Designing a minibinder against a DUF86 domain-containing protein

The target was a largely helical protein containing DUF86, a domain of unknown function.

Target sequence: MTRDPVACLGDMLDYARDVQTFVAGMDFESFAKDRKTQYAVLRALEVIGEAAKRVPLETQERFPSTPWRQIIGMRNVIAHDYLGIRL

The starting design was a minibinder of 74 residues: DEEEELKELEKKLKERGYEKFFEKFFKVFEGEEEDEEEKEEEAAIVLYEGIDFASALENILKEYIEFLKEEEEQ

Backbone model:
Amino acid sequence: MTRDPVACLGDMLDYARDVQTFVAGMDFESFAKDRKTQYAVLRALEVIGEAAKRVPLETQERFPSTPWRQIIGMRNVIAHDYLGIRL
Amino acid sequence: DEEEELKELEKKLKERGYEKFFEKFFKVFEGEEEDEEEKEEEAAIVLYEGIDFASALENILKEYIEFLKEEEEQ
């Protein structure tokens, strides 16, 4: 069953917005010392990739300048290699 | 002209260095660095750059959604 592309893109948008909320204009020096915020950003990037995986292929093909494969691949690496979560 | 605006946003997404971000991301997170402290320092740098990527992605996703919704109304 084909997922609603607007809903899938909306999920990605929401997670991308979360990144800005989590960091709230934090400079790098503060960010580098704040592991909690680093993990929050990492998790947001992971869920962006998970949402991208749900975007129908037809929709991805309409917007080929967005790096869909790399976004989805980022999620796989985060889940498997960095957080220790197996797929 | 909406199509032209979308192309300009996509060009800016590419120019803001998403290719460089992913190159660094995979090197650090997929790499086989055994020094955990060095890996954590490099990861922080890459994640901070990911904030800019997420901002660019937010902007282009808004345009994709608007484009698709207008299409449904026609």
């Amino acid at each position: 069953m084909t997922r609603d592309p607007v809903a899938c893109l909306g999920d990605m948008l929401d997670y991308a917005r979360d990144v800005q909320t989590f960091v709230a204009g934090m400079d790098f020096e503060s960010f580098a010392k704040d592991r909690k915020t680093q993990y929050a950003v990492l998790r947001a990037l992971e869920v962006i990739g998970e949402a991208a995986k749900r975007v129908p292929l037809e929709t991805q093909e309409r917007f080929p300048s967005t790096p869909w494969r790399q976004i989805i691949g980022m999620r796989n690496v985060i889940a498997h290699d960095y957080l220790g979560i197996r797929l | 002209d909406e199509e032209e605006e979308l192309k300009e946003l996509e060009k800016k997404l590419k120019e803001r260095g998403y290719e460089k971000f992913f190159e660094k991301f995979f090197k650090v997170f997929e790499g086989e660095e055994e020094d955990e402290e060095e890996k954590e320092e490099e990861a922080a740098i890459v994640l901070y750059e990911g904030i800019d990527f997420a901002s660019a992605l937010e902007n282009i996703l808004k345009e994709y959604i608007e484009f698709l919704k207008e299409e449904e109304e026609q």

The site spanned several target helices and their loops. It included a hydrophobic stretch from Leu9 to Val23, the aromatic pair Phe28 and Phe31, a loop from Phe63 to Pro67, and a helix bearing Met74 and Val77. All structures and changes in binding described here were computed, and none was measured.

1. L6F+A44L+I45V was predicted to bind more weakly than the starting design, which remained the current lead. On the binder's third helix, Leu44 reached beyond target Ala32 to Phe28 and Gln38, while Val45 still met Phe28. Binder Pro54 added target Ala16, but proline disrupts helices, which may have outweighed the new contacts.

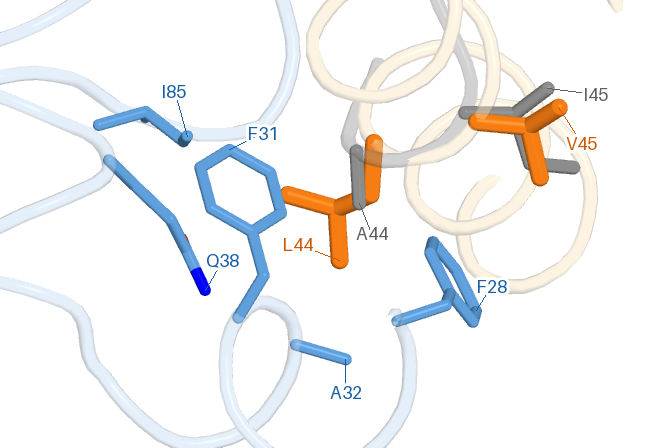
A44L+I45V near target Phe28, Ala32 and Gln38, with old side chains gray, new ones orange and target residues blue. These views use one predicted model apiece and draw its polar contacts as dashes; the description keeps to bonds found in a majority of the models.

2. Y18Q+F26I+E30L+Y48I was expected to reduce affinity. Binder Tyr18 and Tyr48 had hydrogen-bonded to the target backbone, and neither replacement did so. Binder Phe26 had covered target Gln70, Gly73, Met74 and Val77, whereas isoleucine only grazed Val77. Any of these lost rings could have mattered.

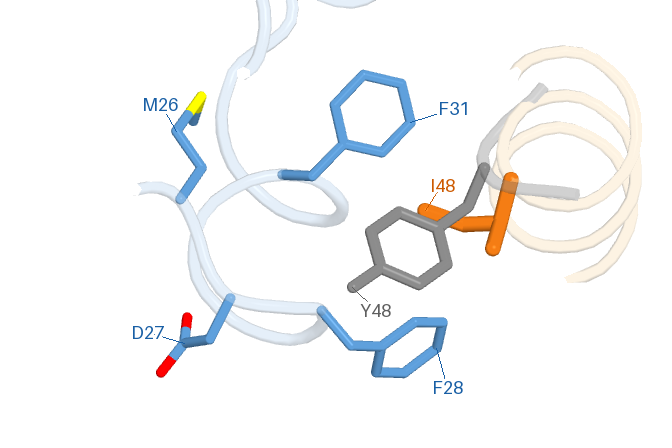
Y48I beside target Met26, Asp27, Phe28 and Phe31.

3. F25Y+E40Y+A44M+L47Y was expected to be a weaker binder. Binder Tyr25 gained a hydrogen bond to the backbone of target Met74 but left Ile78, and binder Tyr47 lost target Gln38. Binder Tyr40 gave up a salt bridge with target Arg35 and hydrogen-bonded to Gln38. The new bonds apparently did not repay the losses.

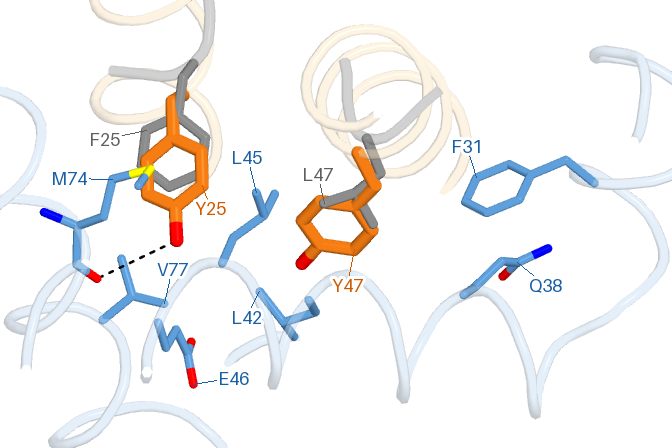
L47Y+F25Y among target Phe31, Gln38, Leu42, Met74 and Val77.

4. Weaker binding was predicted for F25I+E30F+A44D+K62H. Binder Ile25 no longer reached target Val77, which binder Phe30 only brushed. Binder Asp44 set a charge against target Phe28, probably a poor match for a nonpolar ring.

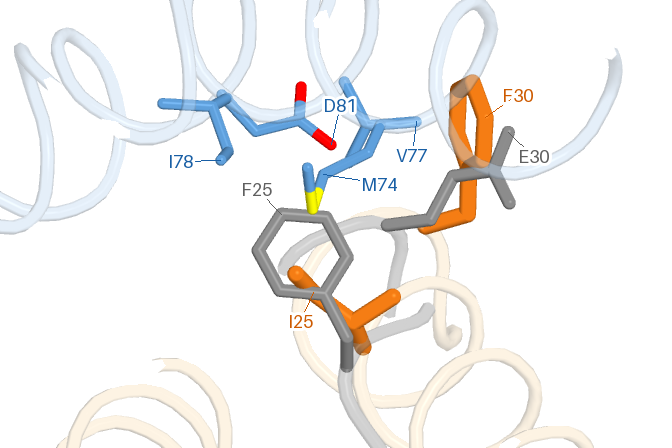
F25I+E30F near target Met74, Val77, Ile78 and Asp81.

5. L6Q+E30H+K39A+L61Q was predicted to bind much more weakly. Binder Gln6 lost the contact leucine had made with target Phe63. Binder Gln61 still lay against target Met12 and Leu13, but burying an amide among hydrophobic groups was probably costly.

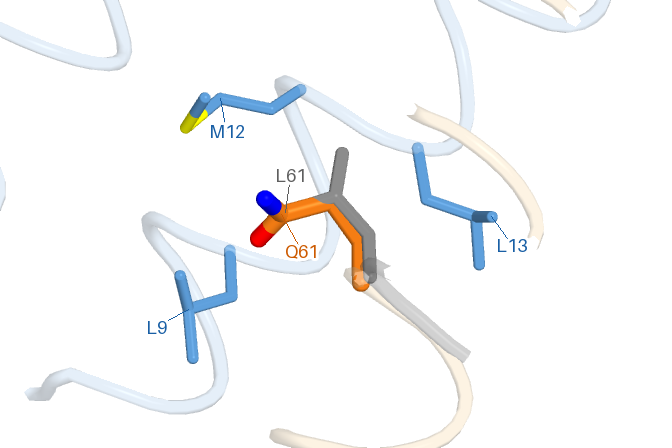
L61Q beside target Leu9, Met12 and Leu13.

6. K14E+E30G+A44V+Y64Q was expected to enhance affinity and became the current lead. Binder Glu14 hydrogen-bonded to target Ser65, where lysine had made no lasting contact. Binder Val44 extended from target Ala32 to Phe28 and Phe31, and Gly30 removed a negative charge near target Asp81. Binder Gln64 kept the hydrogen bond to target Thr66 but left Leu9, which binder Leu61 now reached. No edit could be credited alone.

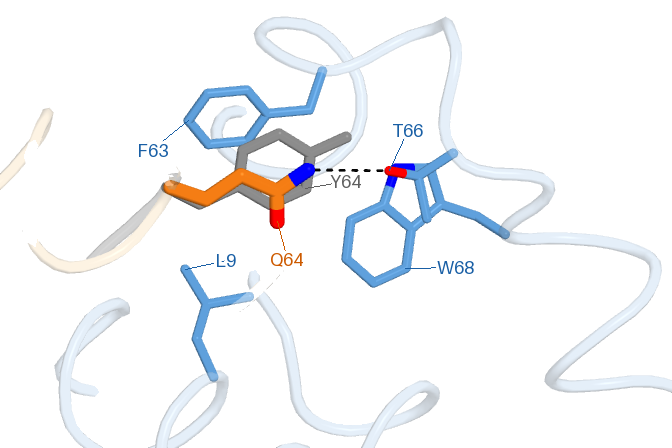
Y64Q among target Leu9, Phe63, Thr66 and Trp68.

7. L6Y+L13S+F22L+E71Q was expected to be a weaker binder than the current lead. On the binder's second helix, Phe22 had spanned target Pro67, Gln70, Ile71 and Met74, and leucine fell short of the last two. Binder Tyr6 lost target Phe63, while binder Gln71 turned a salt bridge with target Arg62 into a hydrogen bond.

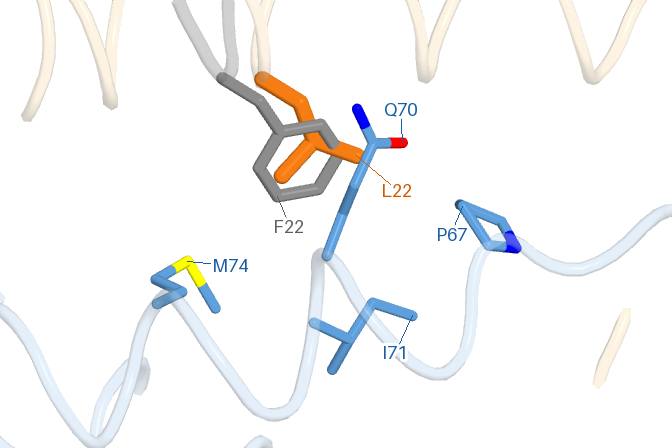
F22L beside target Pro67, Gln70, Ile71 and Met74.

8. L57M+L61W was predicted to leave affinity about unchanged and was not kept. Binder Trp61 left target Leu9 but reached Ala16, Ile48 and Ile71, while binder residue 57 shifted from target Ile71 to Thr66. There seemed to be room for a large ring, though the pair brought no net benefit.

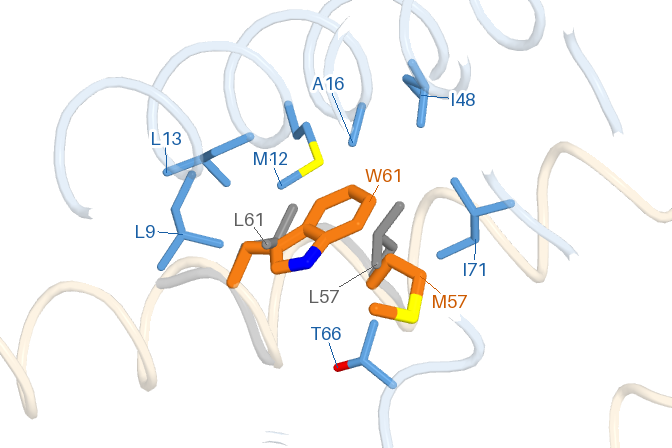
L61W+L57M among target Leu9, Met12, Leu13, Ala16, Ile48, Thr66 and Ile71.

9. I60Y+L61F was expected to reduce affinity. Binder Phe61 lost target Leu9 without gaining tryptophan's extra reach, and binder Tyr60 only skimmed the target loop. The binder's first helix also lost its contact with target Phe63 and its hydrogen bond to Ser65.

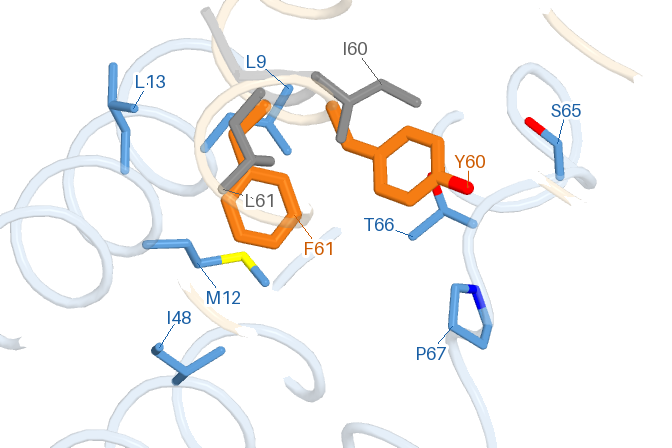
I60Y+L61F near target Leu9, Met12, Leu13, Ser65, Thr66 and Pro67.

10. Much weaker binding was predicted for F22N+L57I. Binder Ile57 still met target Ile71, but binder Asn22 retained only target Gln70, losing Pro67, Ile71 and Met74. Replacing a broad nonpolar ring with a small amide was the likelier cause.

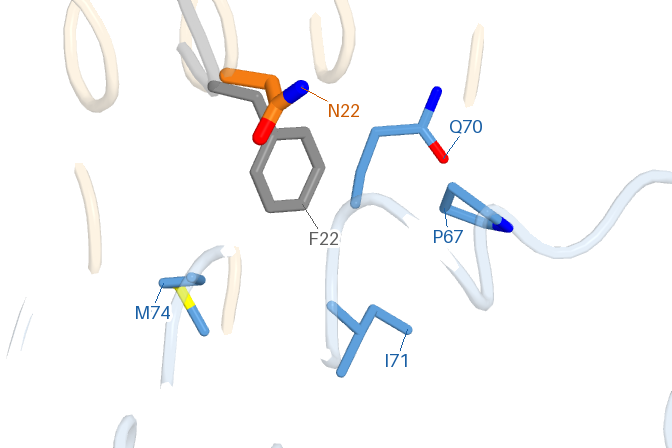
F22N beside target Pro67, Gln70, Ile71 and Met74.

11. E10Q+F22Y+L61I+E72W was predicted to bind more weakly. Binder Gln10 and Ile61 kept their predecessors' partners, and Trp72 found no stable one. Binder Tyr22 lost target Ile71 and Met74, as leucine and asparagine had, suggesting that this hydrophobic patch needed a ring without a hydroxyl.

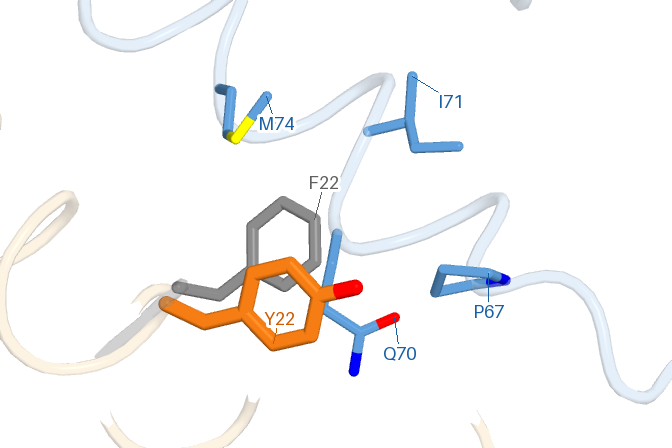
F22Y beside target Pro67, Gln70, Ile71 and Met74.

12. F26S+I51W was expected to be a weaker binder. Binder Ile51 had nestled among target Val19, Val23, Phe31 and Val41. Tryptophan, perhaps too bulky, kept only Val23 of these, although it added a hydrogen bond to target Gln20. Binder Ser26 lost nearly all of phenylalanine's coverage.

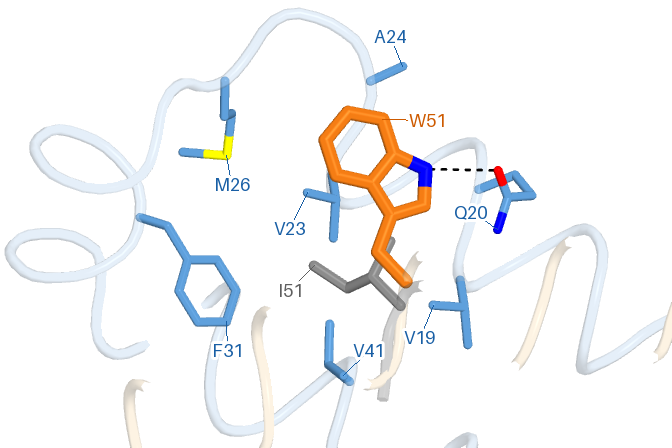
I51W near target Val19, Gln20, Val23, Phe31 and Val41.

13. E14M+F53R+L61Y+K62R was expected to reduce affinity sharply. Binder Met14 lost the hydrogen bond to target Ser65, and binder Arg53 abandoned target Pro67 and Ile71. Binder Tyr61 lost target Leu9, while binder Arg62 left target Leu13 and remained near the like-charged Arg17. Both polar and hydrophobic losses probably contributed.

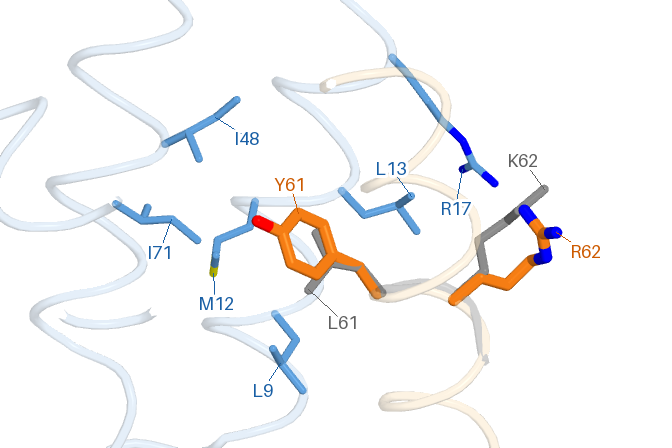
L61Y+K62R near target Leu9, Met12, Leu13 and Arg17.

14. A43V+E63A was predicted to bind more tightly and became the current lead. Binder Val43 reached target Tyr82, which alanine had not, and binder Phe29 added target Val77. Binder residue 63 had no consistent partner before or after, so the extra hydrophobic contact was a plausible, though unproven, explanation.

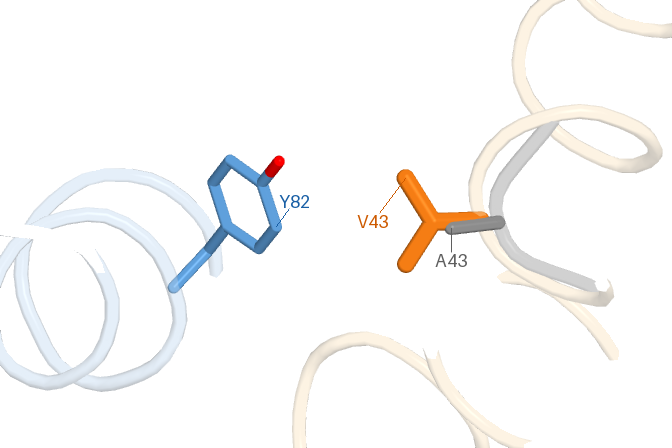
A43V beside target Tyr82.

15. S55N+L68D was expected to be a much weaker binder. Binder Asn55 settled against target Gln20. Binder Asp68 formed a salt bridge with target Arg62, but lost Val6 and placed a charge against Phe63. The hydrogen bond from binder Glu14 to target Ser65 also disappeared. The salt bridge was apparently a poor trade.

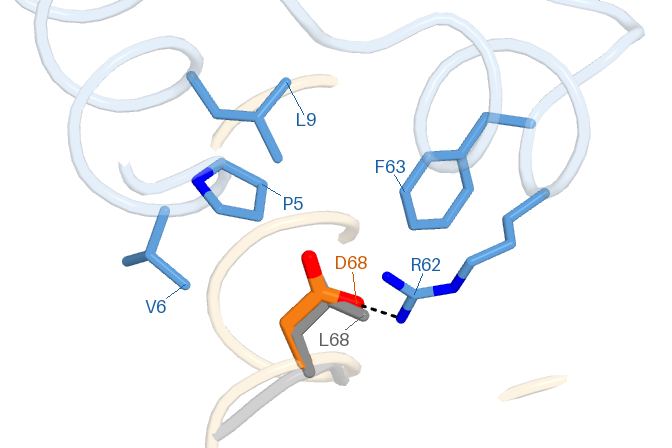
L68D among target Val6, Arg62 and Phe63.

16. D1S+L9V+L13F+S55G was predicted to bind more tightly and was kept. Binder Phe13 rested against target Pro67, where leucine had only grazed the loop. Binder Ser1 and Val9 stayed clear of the target, and Gly55 hardly met target Gln20. Aromatic rings pair well with proline, so Phe13 may have helped, but it was not tested alone.

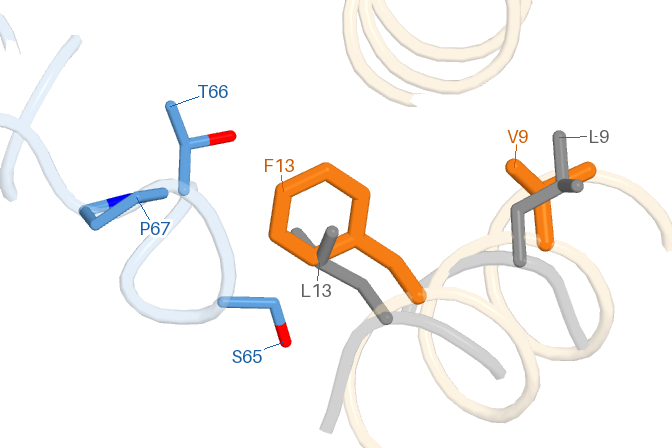
L13F+L9V near target Ser65, Thr66 and Pro67.

The best design overall combined the edits of trials 6, 14 and 16. It had a confidently modelled interface and was predicted to bind far more tightly than the start.

Final sequence: SEEEELKEVEKKFEERGYEKFFEKFFKVFGGEEEDEEEKEEEVVIVLYEGIDFAGALENILKAQIEFLKEEEEQ

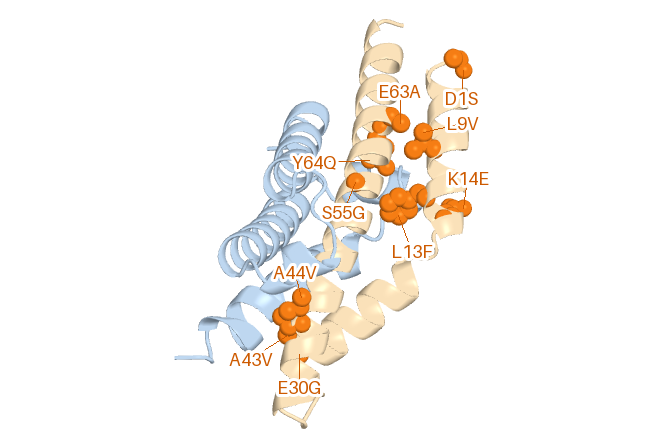
The final complex, with the target pale blue, the binder pale orange and side chains that differ from the start as orange spheres.

The predictions favored a broad hydrophobic interface, although grouped edits left each position's share uncertain. Binder phenylalanines at 22, 25, 26 and 53 covered the target from Pro67 to Ile78, and another at 13 met Pro67. Aliphatic side chains suited binder positions 43 and 44 (valine against target Tyr82, Phe28 and Phe31), 51 (isoleucine near target Val19 and Val23), 61 (leucine against target Met12 and Leu13) and 6 and 68 (leucine against target Phe63). Tryptophan at 61 was tolerated alongside Met57.

The favored polar links joined binder Glu14 to target Ser65, binder Gln64 to target Thr66 and binder Tyr48 to the backbone of target Phe28, with salt bridges from binder Glu58 and Glu71 to target Arg17 and Arg62. The predictions argued against shrinking the central phenylalanines or adding hydroxyls to them, enlarging binder Ile51, and placing polar or charged groups at binder positions 22, 53, 61 or 68, even when a new salt bridge resulted.